A pocket with a greasy interior and a charged rim poses a chemical problem: a binder has to bury nonpolar surface while finding partners for the polar groups it takes away from water. The site considered here, on dihydrofolate reductase from Desulfobulbaceae, is of this kind, and the binder is a nanobody. All structures and effects on binding are computed estimates, and none has been tested experimentally.

Target sequence: MEIILIAAMAANRVIGHNNTIPWDIPGEQTRFKEITMGHSLIMGRKTWESIGRPLPGRRNIVVTRNRDYRAPGAETVHSLDEALELCRSDRAARVFVIGGEQLYRLALPLAHTLILTVLDRSYPGDTSFPPFSEEEFQLKGSVEVAAVQPYTIQTWQRR

Starting nanobody: QVQLQESGGGLVQAGGSLRLSCTTSGLDFDYAVFSWFRQAPGEEREFVGAIGSPESMKDYADSVKGRFTISRDNAKNTFYLQMNSLKTEDTAVYYCAANEVSPFSLMFRPEYWGQGTQVTVSS

Folding the sequences together gives this model.
Amino acid sequence: MEIILIAAMAANRVIGHNNTIPWDIPGEQTRFKEITMGHSLIMGRKTWESIGRPLPGRRNIVVTRNRDYRAPGAETVHSLDEALELCRSDRAARVFVIGGEQLYRLALPLAHTLILTVLDRSYPGDTSFPPFSEEEFQLKGSVEVAAVQPYTIQTWQRR
Amino acid sequence: QVQLQESGGGLVQAGGSLRLSCTTSGLDFDYAVFSWFRQAPGEEREFVGAIGSPESMKDYADSVKGRFTISRDNAKNTFYLQMNSLKTEDTAVYYCAANEVSPFSLMFRPEYWGQGTQVTVSS
């Protein structure tokens, strides 16, 4: 089972500020859908609440310590390991960890692939994607996109 | 190919009502987010309101709360803006918009736009 972290971030790795996203990345919503369609999504409670509904055509798994939490249209589990085991028992080929900060931090040591959309400028923020080593991950692809806010789409694989 | 087409604009007296329609194709209508924006001459495009799935996921600009209502008809792939108690400051070109949902964008972050329909409110 391939464990993939997918994220969008500033050049300083910021992923959010005050529960908001300070940038606009044209084409990102459709690209995210195309990459993840038909696969499993693992997310934290705050990420689930920010998308506001289950993402169609994908298995939505919400990690929360609140055992009474209800996420209509999603499956609730209580640890990353529980989420991964749920996907393994269903013979999932790929699982996507889609945020937030704590879940990325927990998943990074287990990740096979990182798919990162990286803006070419820094933003102030209170949540960040965890740092990772080029000794652990090899850059396999990089696509520069010219836009009002320029960004790159990077694919990293564990060595 | 995603397409959005507004209709229902026109001239109306202050205090009157209009209903705008946005017919869509090329989207998964049941799961997309739909929104209305407006732009007066010389102004920036302004958020009016949005509706998601389920319909309980609605948001409105403060300037239109209580006067405007967004609704959807899944059978017709169409969503609506009901505008009541219209004021002259509601005069604008109204645009419908749609987007997919992503954890890396705000929920009401349009990807696709209609061409616009003029609403003119006379005193």

Numbering runs sequentially along each chain and follows no antibody scheme. The nanobody's CDR3 loop reaches in toward the target's Ile6, Ala7, Ala8, Phe32 and Ile98, passing its acidic Glu28. Each variant is built on the template, meaning the best design so far, and is compared with it. Substitutions are always in the binder.

The first variant is Phe104→Arg. The binder's Phe104 rests against the target's Ile6, Ala7, Ala8, Glu28, Phe32 and Ile98. The substitution is predicted to render the binder far less sticky toward the target, and no reliable binding mode emerges. Burying a positive charge among mostly nonpolar groups is probably too costly, even with the target's Glu28 nearby.

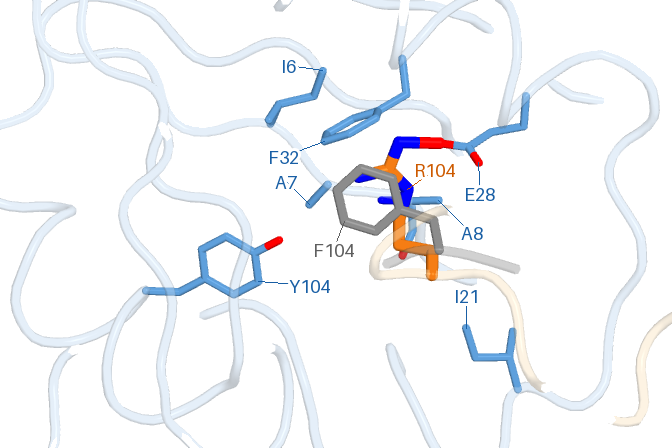
Phe104→Arg beside the target's Ile6, Ala8, Glu28 and Phe32, with the old side chain gray, the new one orange and target residues blue. In every panel, a dashed line is a polar contact in that particular model; a bond that most other predictions lack is treated as absent in the text.

Phe104→Gly comes with Ser105→Phe, removing the same ring along with a serine that hydrogen-bonds to the target's Glu28 and lies against its Gln29. This binder is a much weaker predicted hit than the template, with no dependable placement. A ring one position along evidently fails to compensate, though the two losses cannot be separated here.

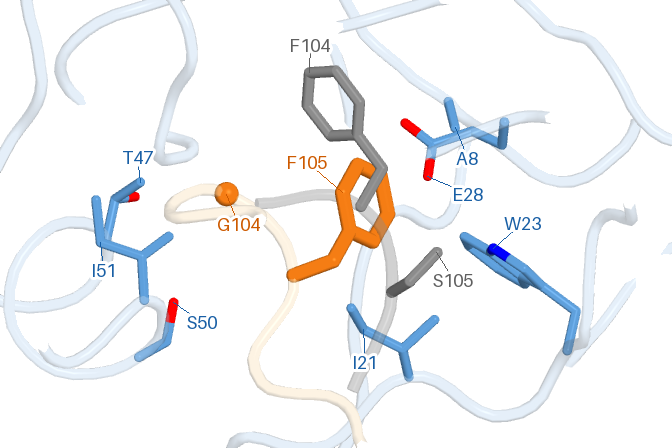
Phe104→Gly and Ser105→Phe overlaid on the template's pose, near the target's Ala8, Ile21, Trp23 and Glu28.

Tyr31→Arg alters CDR1, where the tyrosine leans on the target's Pro56 and makes a backbone hydrogen bond to its Arg53. Modelled with the target, the variant is seemingly a far weaker binder, and its position is uncertain. A long, positive side chain may be unwelcome so close to the target's Arg53.

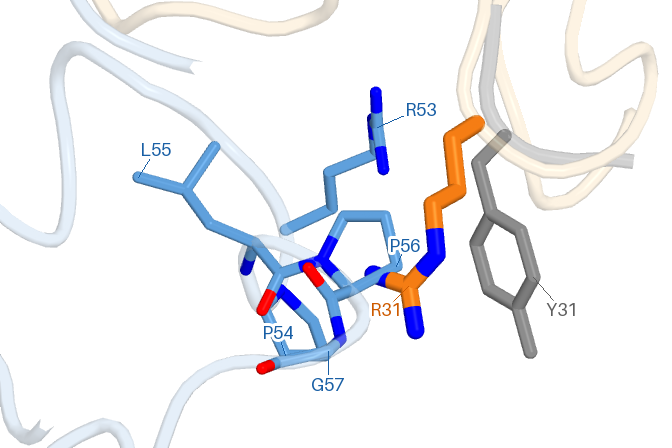
Tyr31→Arg overlaid on the template's pose, beside the target's Arg53, Leu55 and Pro56.

Ser102→Val is paired with Phe104→Ile. Ser102 hydrogen-bonds to the target's Glu28 and touches its Gln29 and Phe32, while Phe104 occupies the pocket. Together they make the binder much less sticky in the prediction, which finds no convincing complex. Valine lacks the hydroxyl and isoleucine the flat ring, so either could be responsible.

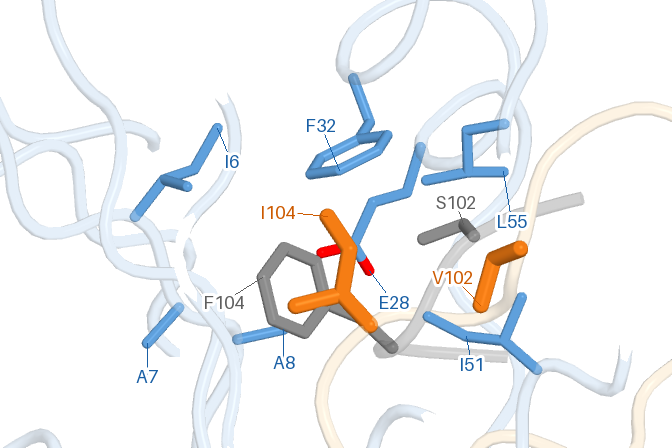
Ser102→Val and Phe104→Ile among the target's Ile6, Glu28, Phe32 and Ile51.

Leu106→His replaces a CDR3 residue that only grazes the target's Ile21. The result is a stronger predicted hit, and it becomes the template. The histidine merely brushes the target's Gln29, so the contacts do not explain the gain.

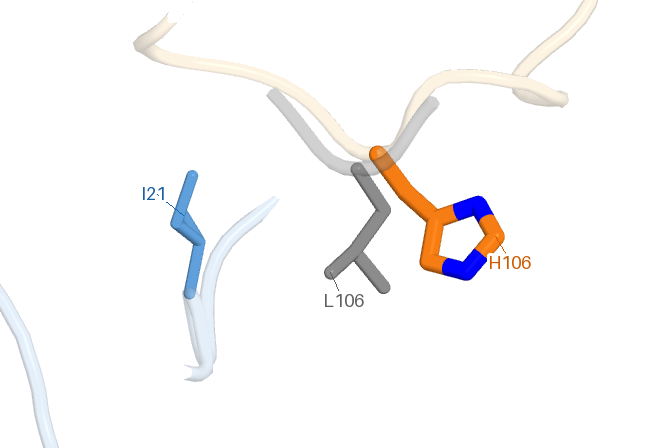
Leu106→His next to the target's Ile21.

Phe104→Pro and Ser105→Gly remove both the ring in the pocket and the neighbouring hydroxyl that bonds to the target's Glu28. In the model this variant appears to bind far more weakly and has no settled orientation. Besides losing those contacts, the loop may change shape, since proline restricts the backbone and glycine loosens it.

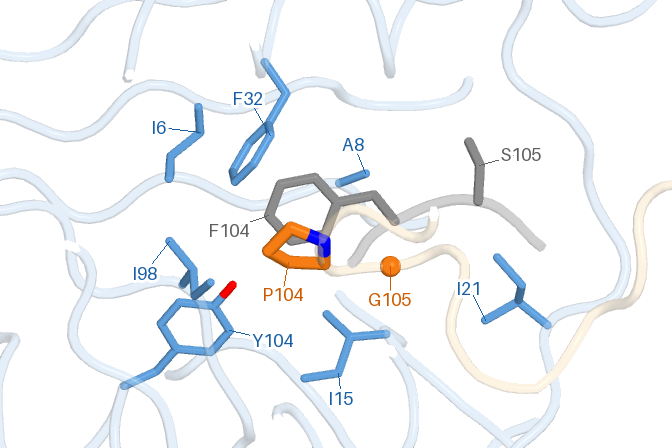
Phe104→Pro and Ser105→Gly near the target's Ile6, Ala8, Phe32 and Ile98.

Tyr31→Ser is combined with Arg109→Leu. Tyr31 contacts the target's Arg53 and Pro56, while Arg109 forms a salt bridge with its Asp24 and a backbone hydrogen bond to its Gln29. The pair renders the binder stickier by prediction, and both substitutions join His106 in the template.

Ser31 keeps the backbone bond to the target's Arg53 and adds a hydrogen bond to its Lys33. Leu109 keeps the bond to the target's Gln29 and, without the salt bridge, lies against its Asp24 and Pro26. Elsewhere, the binder's Asp28 pairs with the target's Lys33, Glu100 meets the target's Thr30, and His106 bonds to the backbone of the target's Ile21. The loops seem to seat better as a whole, but neither substitution can be credited alone.

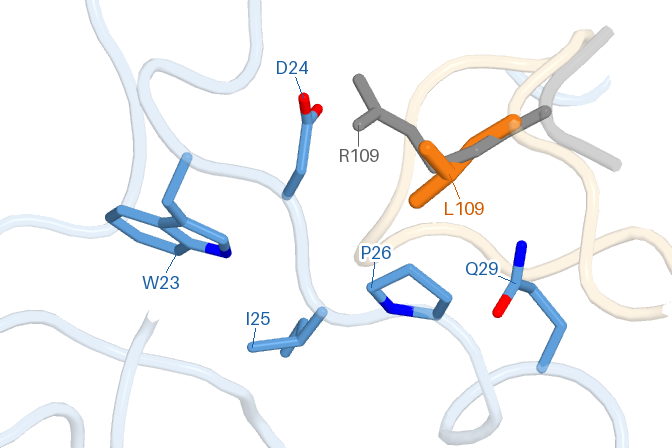
Arg109→Leu beside the target's Asp24, Pro26 and Gln29.

Ser102→Asn and Pro110→Ala change the serine bonded to the target's Glu28 and a proline in marginal contact with its Pro26. This binder is a far weaker computed hit than the template and cannot be placed with confidence. Asparagine may be too large for the serine's space, or the proline may be needed to hold the loop in shape.

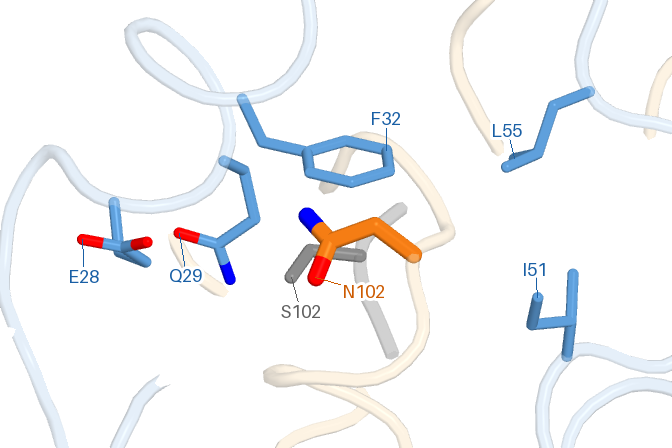
Ser102→Asn near the target's Glu28, Gln29 and Phe32.

Glu111→Gln neutralises a residue that nestles against the target's Gly27, Gln29 and Thr30, hydrogen-bonding to the backbone of Gly27 and Thr30 and to the Thr30 side chain. The modelled variant is seemingly a much weaker binder. Gln111 still touches the target's Gln29 and bonds to its Thr30, but the backbone bonds disappear, as do the links from the binder's Asp28 and Ser31 to the target's Lys33. A carboxylate is probably better than an amide at accepting hydrogen bonds from the backbone near the start of this helix.

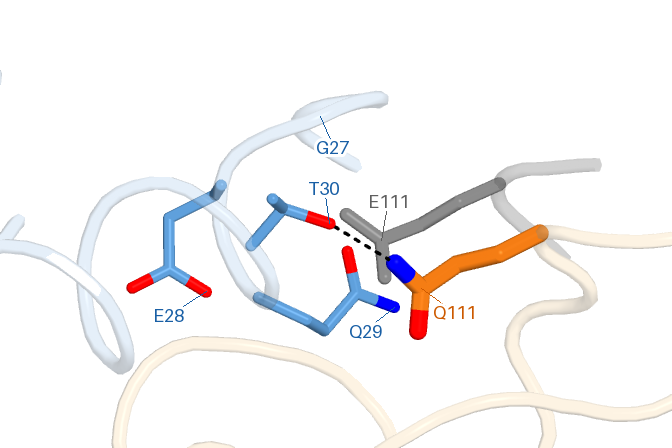
Glu111→Gln beside the target's Gly27, Gln29 and Thr30.

Asp28→Pro and Phe104→Leu replace the binder's salt-bridge partner for the target's Lys33 and its ring in the pocket. They are expected to leave the binder far less sticky, and no trustworthy complex forms. Leucine is greasy but may fill the space poorly, and the proline could independently disturb CDR1.

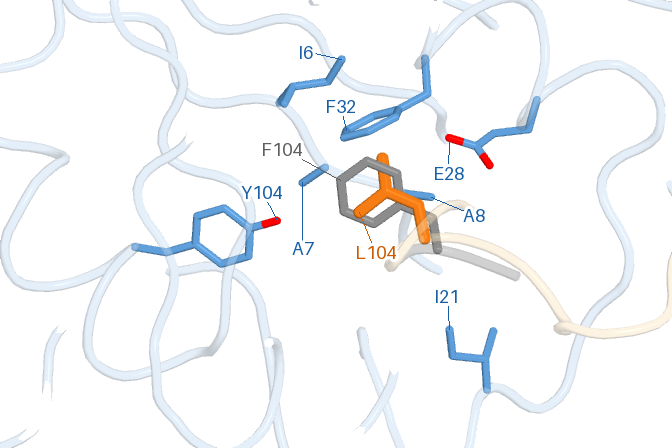
Phe104→Leu among the target's Ile6, Ala7, Ala8 and Phe32.

Ser31→Asp accompanies Pro103→Trp. Ser31 bonds to the target's Lys33 and Arg53, and Pro103 fits between its Phe32, Ile51 and Ile98. The predicted hit is much weaker than the template, with an unresolved binding mode. Tryptophan plausibly overfills the proline's niche, although the aspartate may also contribute.

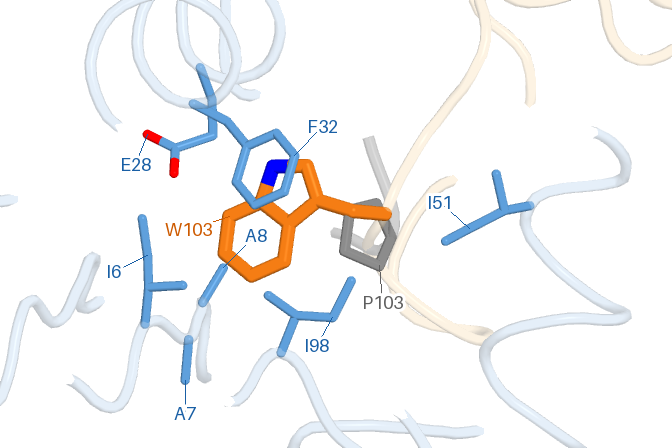
Pro103→Trp near the target's Phe32, Ile51 and Ile98.

Val101→Tyr and Phe104→Tyr enlarge a valine resting on the target's Ile51 and Leu55 and add a hydroxyl to the pocket ring. In the modelled complex this variant looks far weaker and finds no reliable fit. Crowding at either position is a reasonable explanation.

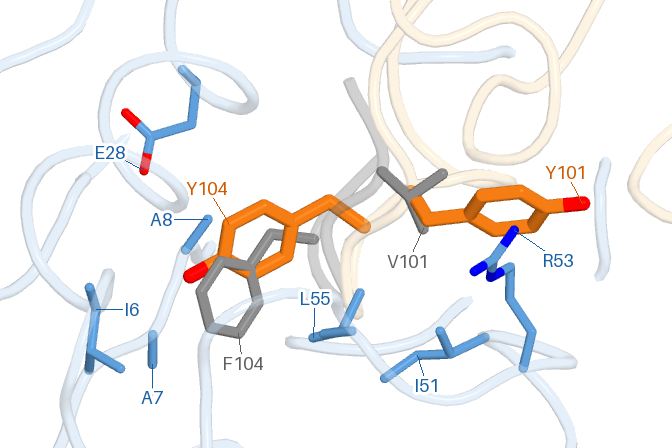
Val101→Tyr and Phe104→Tyr near the target's Ile6, Glu28, Ile51 and Leu55.

Phe104→Gly on its own strips away the side chain that contacts the target's Ile6, Ala7, Ala8, Glu28 and Phe32. It is computed to make the binder much less sticky, leaving its placement in doubt. With nothing else changed, this suggests that the ring anchors the loop in the pocket.

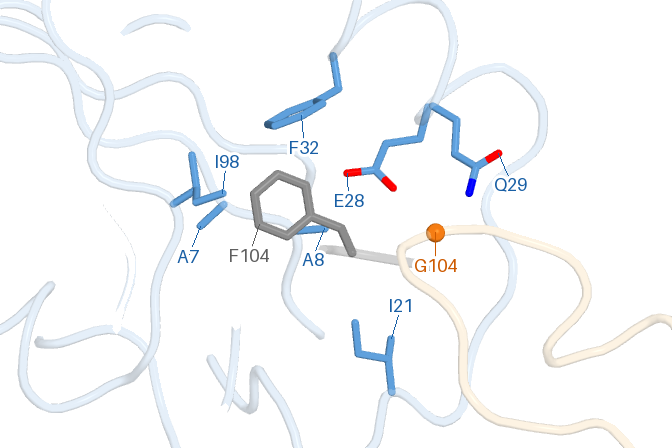
Phe104→Gly near the target's Ala7, Ala8, Glu28 and Phe32.

Phe104→His is tried with His106→Gln, changing the pocket ring and the histidine that touches the target's Ile21 and bonds to its backbone. This binder is a weaker predicted hit than the template, though it keeps a defined pose. His104 contacts the target's Ile6, Ala7, Ala8 and Phe32, and hydrogen-bonds to the target's Tyr104 and to the backbone of its Ile6 and Ile98. Gln106 retains the bond to the target's Ile21 and adds one to its Asp24.

However, the binder's Asp28 and Ser31 let go of the target's Lys33, and Met57 leaves the target's Arg53. A compact, flat ring seems able to occupy the pocket, but the new bonds may not repay the cost of burying polar atoms. The share due to each substitution is unknown.

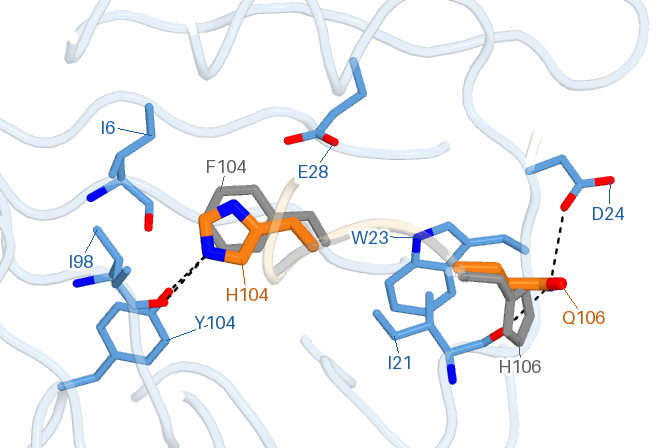
Phe104→His and His106→Gln among the target's Ile6, Ile21, Asp24, Ile98 and Tyr104.

His106→Tyr and Leu109→Arg replace the histidine at the target's Ile21 and the leucine against its Asp24 and Pro26. As modelled, the variant is seemingly a weaker binder. Arg109 restores the salt bridge with the target's Asp24, but Tyr106 only skims its Ile21 and Gln29. The binder's Ser31, Pro103 and Glu111 also lose contacts, which suggests that the salt bridge does not make up for a looser overall fit.

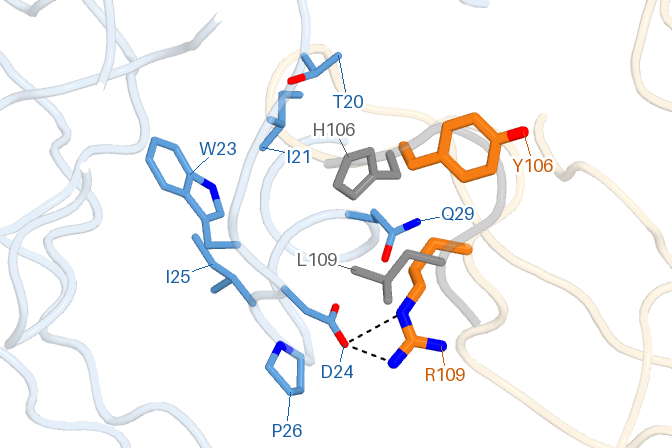
His106→Tyr and Leu109→Arg near the target's Ile21, Asp24, Pro26 and Gln29.

Asp30→Asn and Tyr112→Arg change an aspartate at the fringe of the target's Arg53 and a tyrosine hydrogen-bonded to its Thr30. The prediction makes this binder far less sticky, with no credible docked arrangement. Losing the tyrosine's bond could matter, as could a more positive charge facing the target's Lys33 and Arg53.

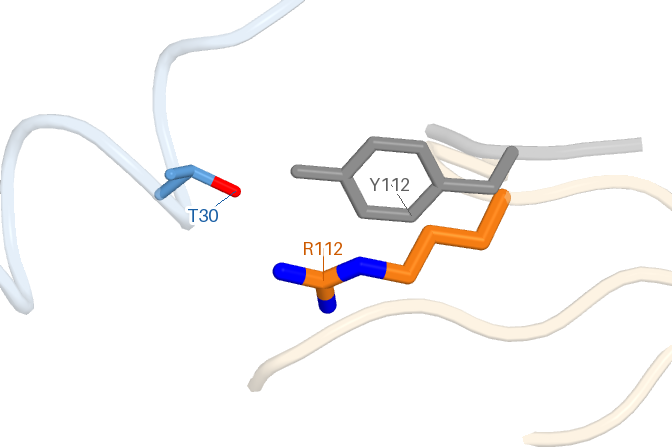
Tyr112→Arg beside the target's Thr30.

Ser53→Ala, in CDR2, comes with Phe104→Gly. The binder's Ser53 makes a backbone hydrogen bond to the target's Arg53, and Phe104 sits in the pocket. The outcome is a far weaker computed hit, again without a secure pose. Phe104→Gly does as much alone, so little can be inferred about the alanine.

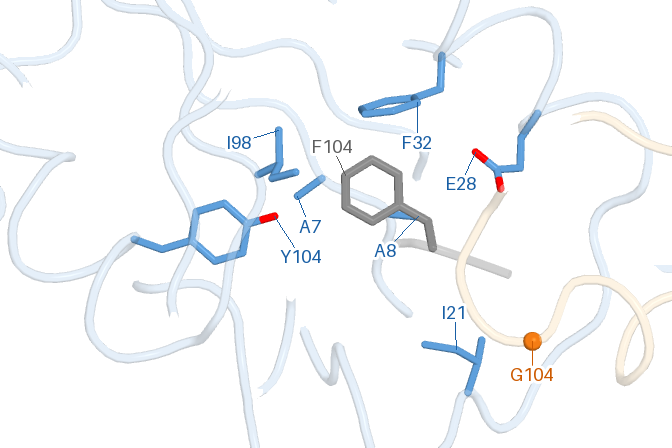
Phe104→Gly overlaid on the template's pose, near the target's Ala8, Glu28, Phe32 and Ile98.

His106→Tyr alone replaces the histidine that lies on the target's Ile21 and bonds to its backbone. The modelled variant appears to be a much weaker binder. The pose shifts, Tyr106 makes only a glancing contact with the target's His17, and the binder's Asp28 and Ser31 lose their bonds to the target despite new contacts nearby. The larger ring probably cannot reproduce the histidine's fit. The milder loss alongside Leu109→Arg hints that the arginine partly steadies this variant.

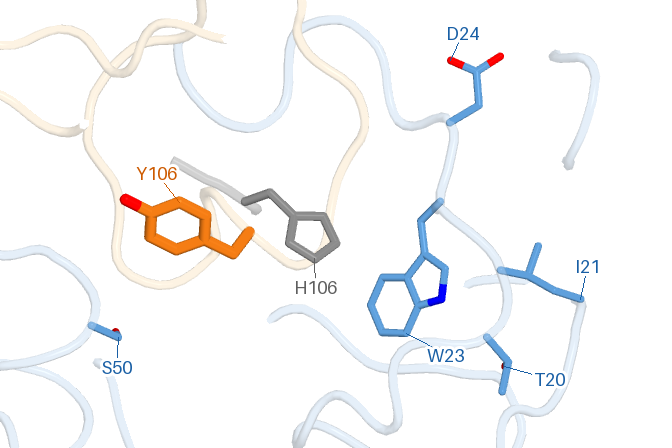
His106→Tyr near the target's Thr20, Ile21, Trp23 and Asp24.

The best design overall carries Tyr31→Ser, Leu106→His and Arg109→Leu. It is predicted to bind far better than the starting nanobody, and its interface is modelled with confidence.

Final nanobody: QVQLQESGGGLVQAGGSLRLSCTTSGLDFDSAVFSWFRQAPGEEREFVGAIGSPESMKDYADSVKGRFTISRDNAKNTFYLQMNSLKTEDTAVYYCAANEVSPFSHMFLPEYWGQGTQVTVSS

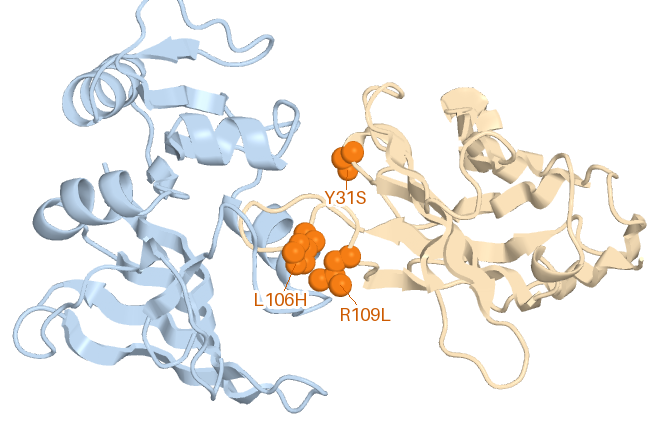
The final complex, with the target pale blue, the binder pale orange and the side chains from Tyr31→Ser, Leu106→His and Arg109→Leu as orange spheres.

For this target, the predictions favor phenylalanine at binder position 104, filling the pocket by the target's Ile6, Ala7, Ala8 and Phe32. Around it they favor compact nonpolar residues at binder positions 101 and 103, and small hydroxyl groups at 102 and 105 for the target's Glu28, although these four positions are only ever changed in combination.

At the rim, they favor a carboxylate at binder position 111 for the backbone of the target's Gly27 and Thr30, and histidine at 106 beside its Ile21. The binder's Ser31 and Leu109 are favored as a pair, in a design where its Asp28, Ser31 and Glu100 all engage the target's Lys33 and its Tyr112 bonds to the target's Thr30. The binder changes they most clearly disfavor are emptying the pocket or putting arginine in it, placing arginine at 31 or tyrosine at 106, and removing the charge at 111.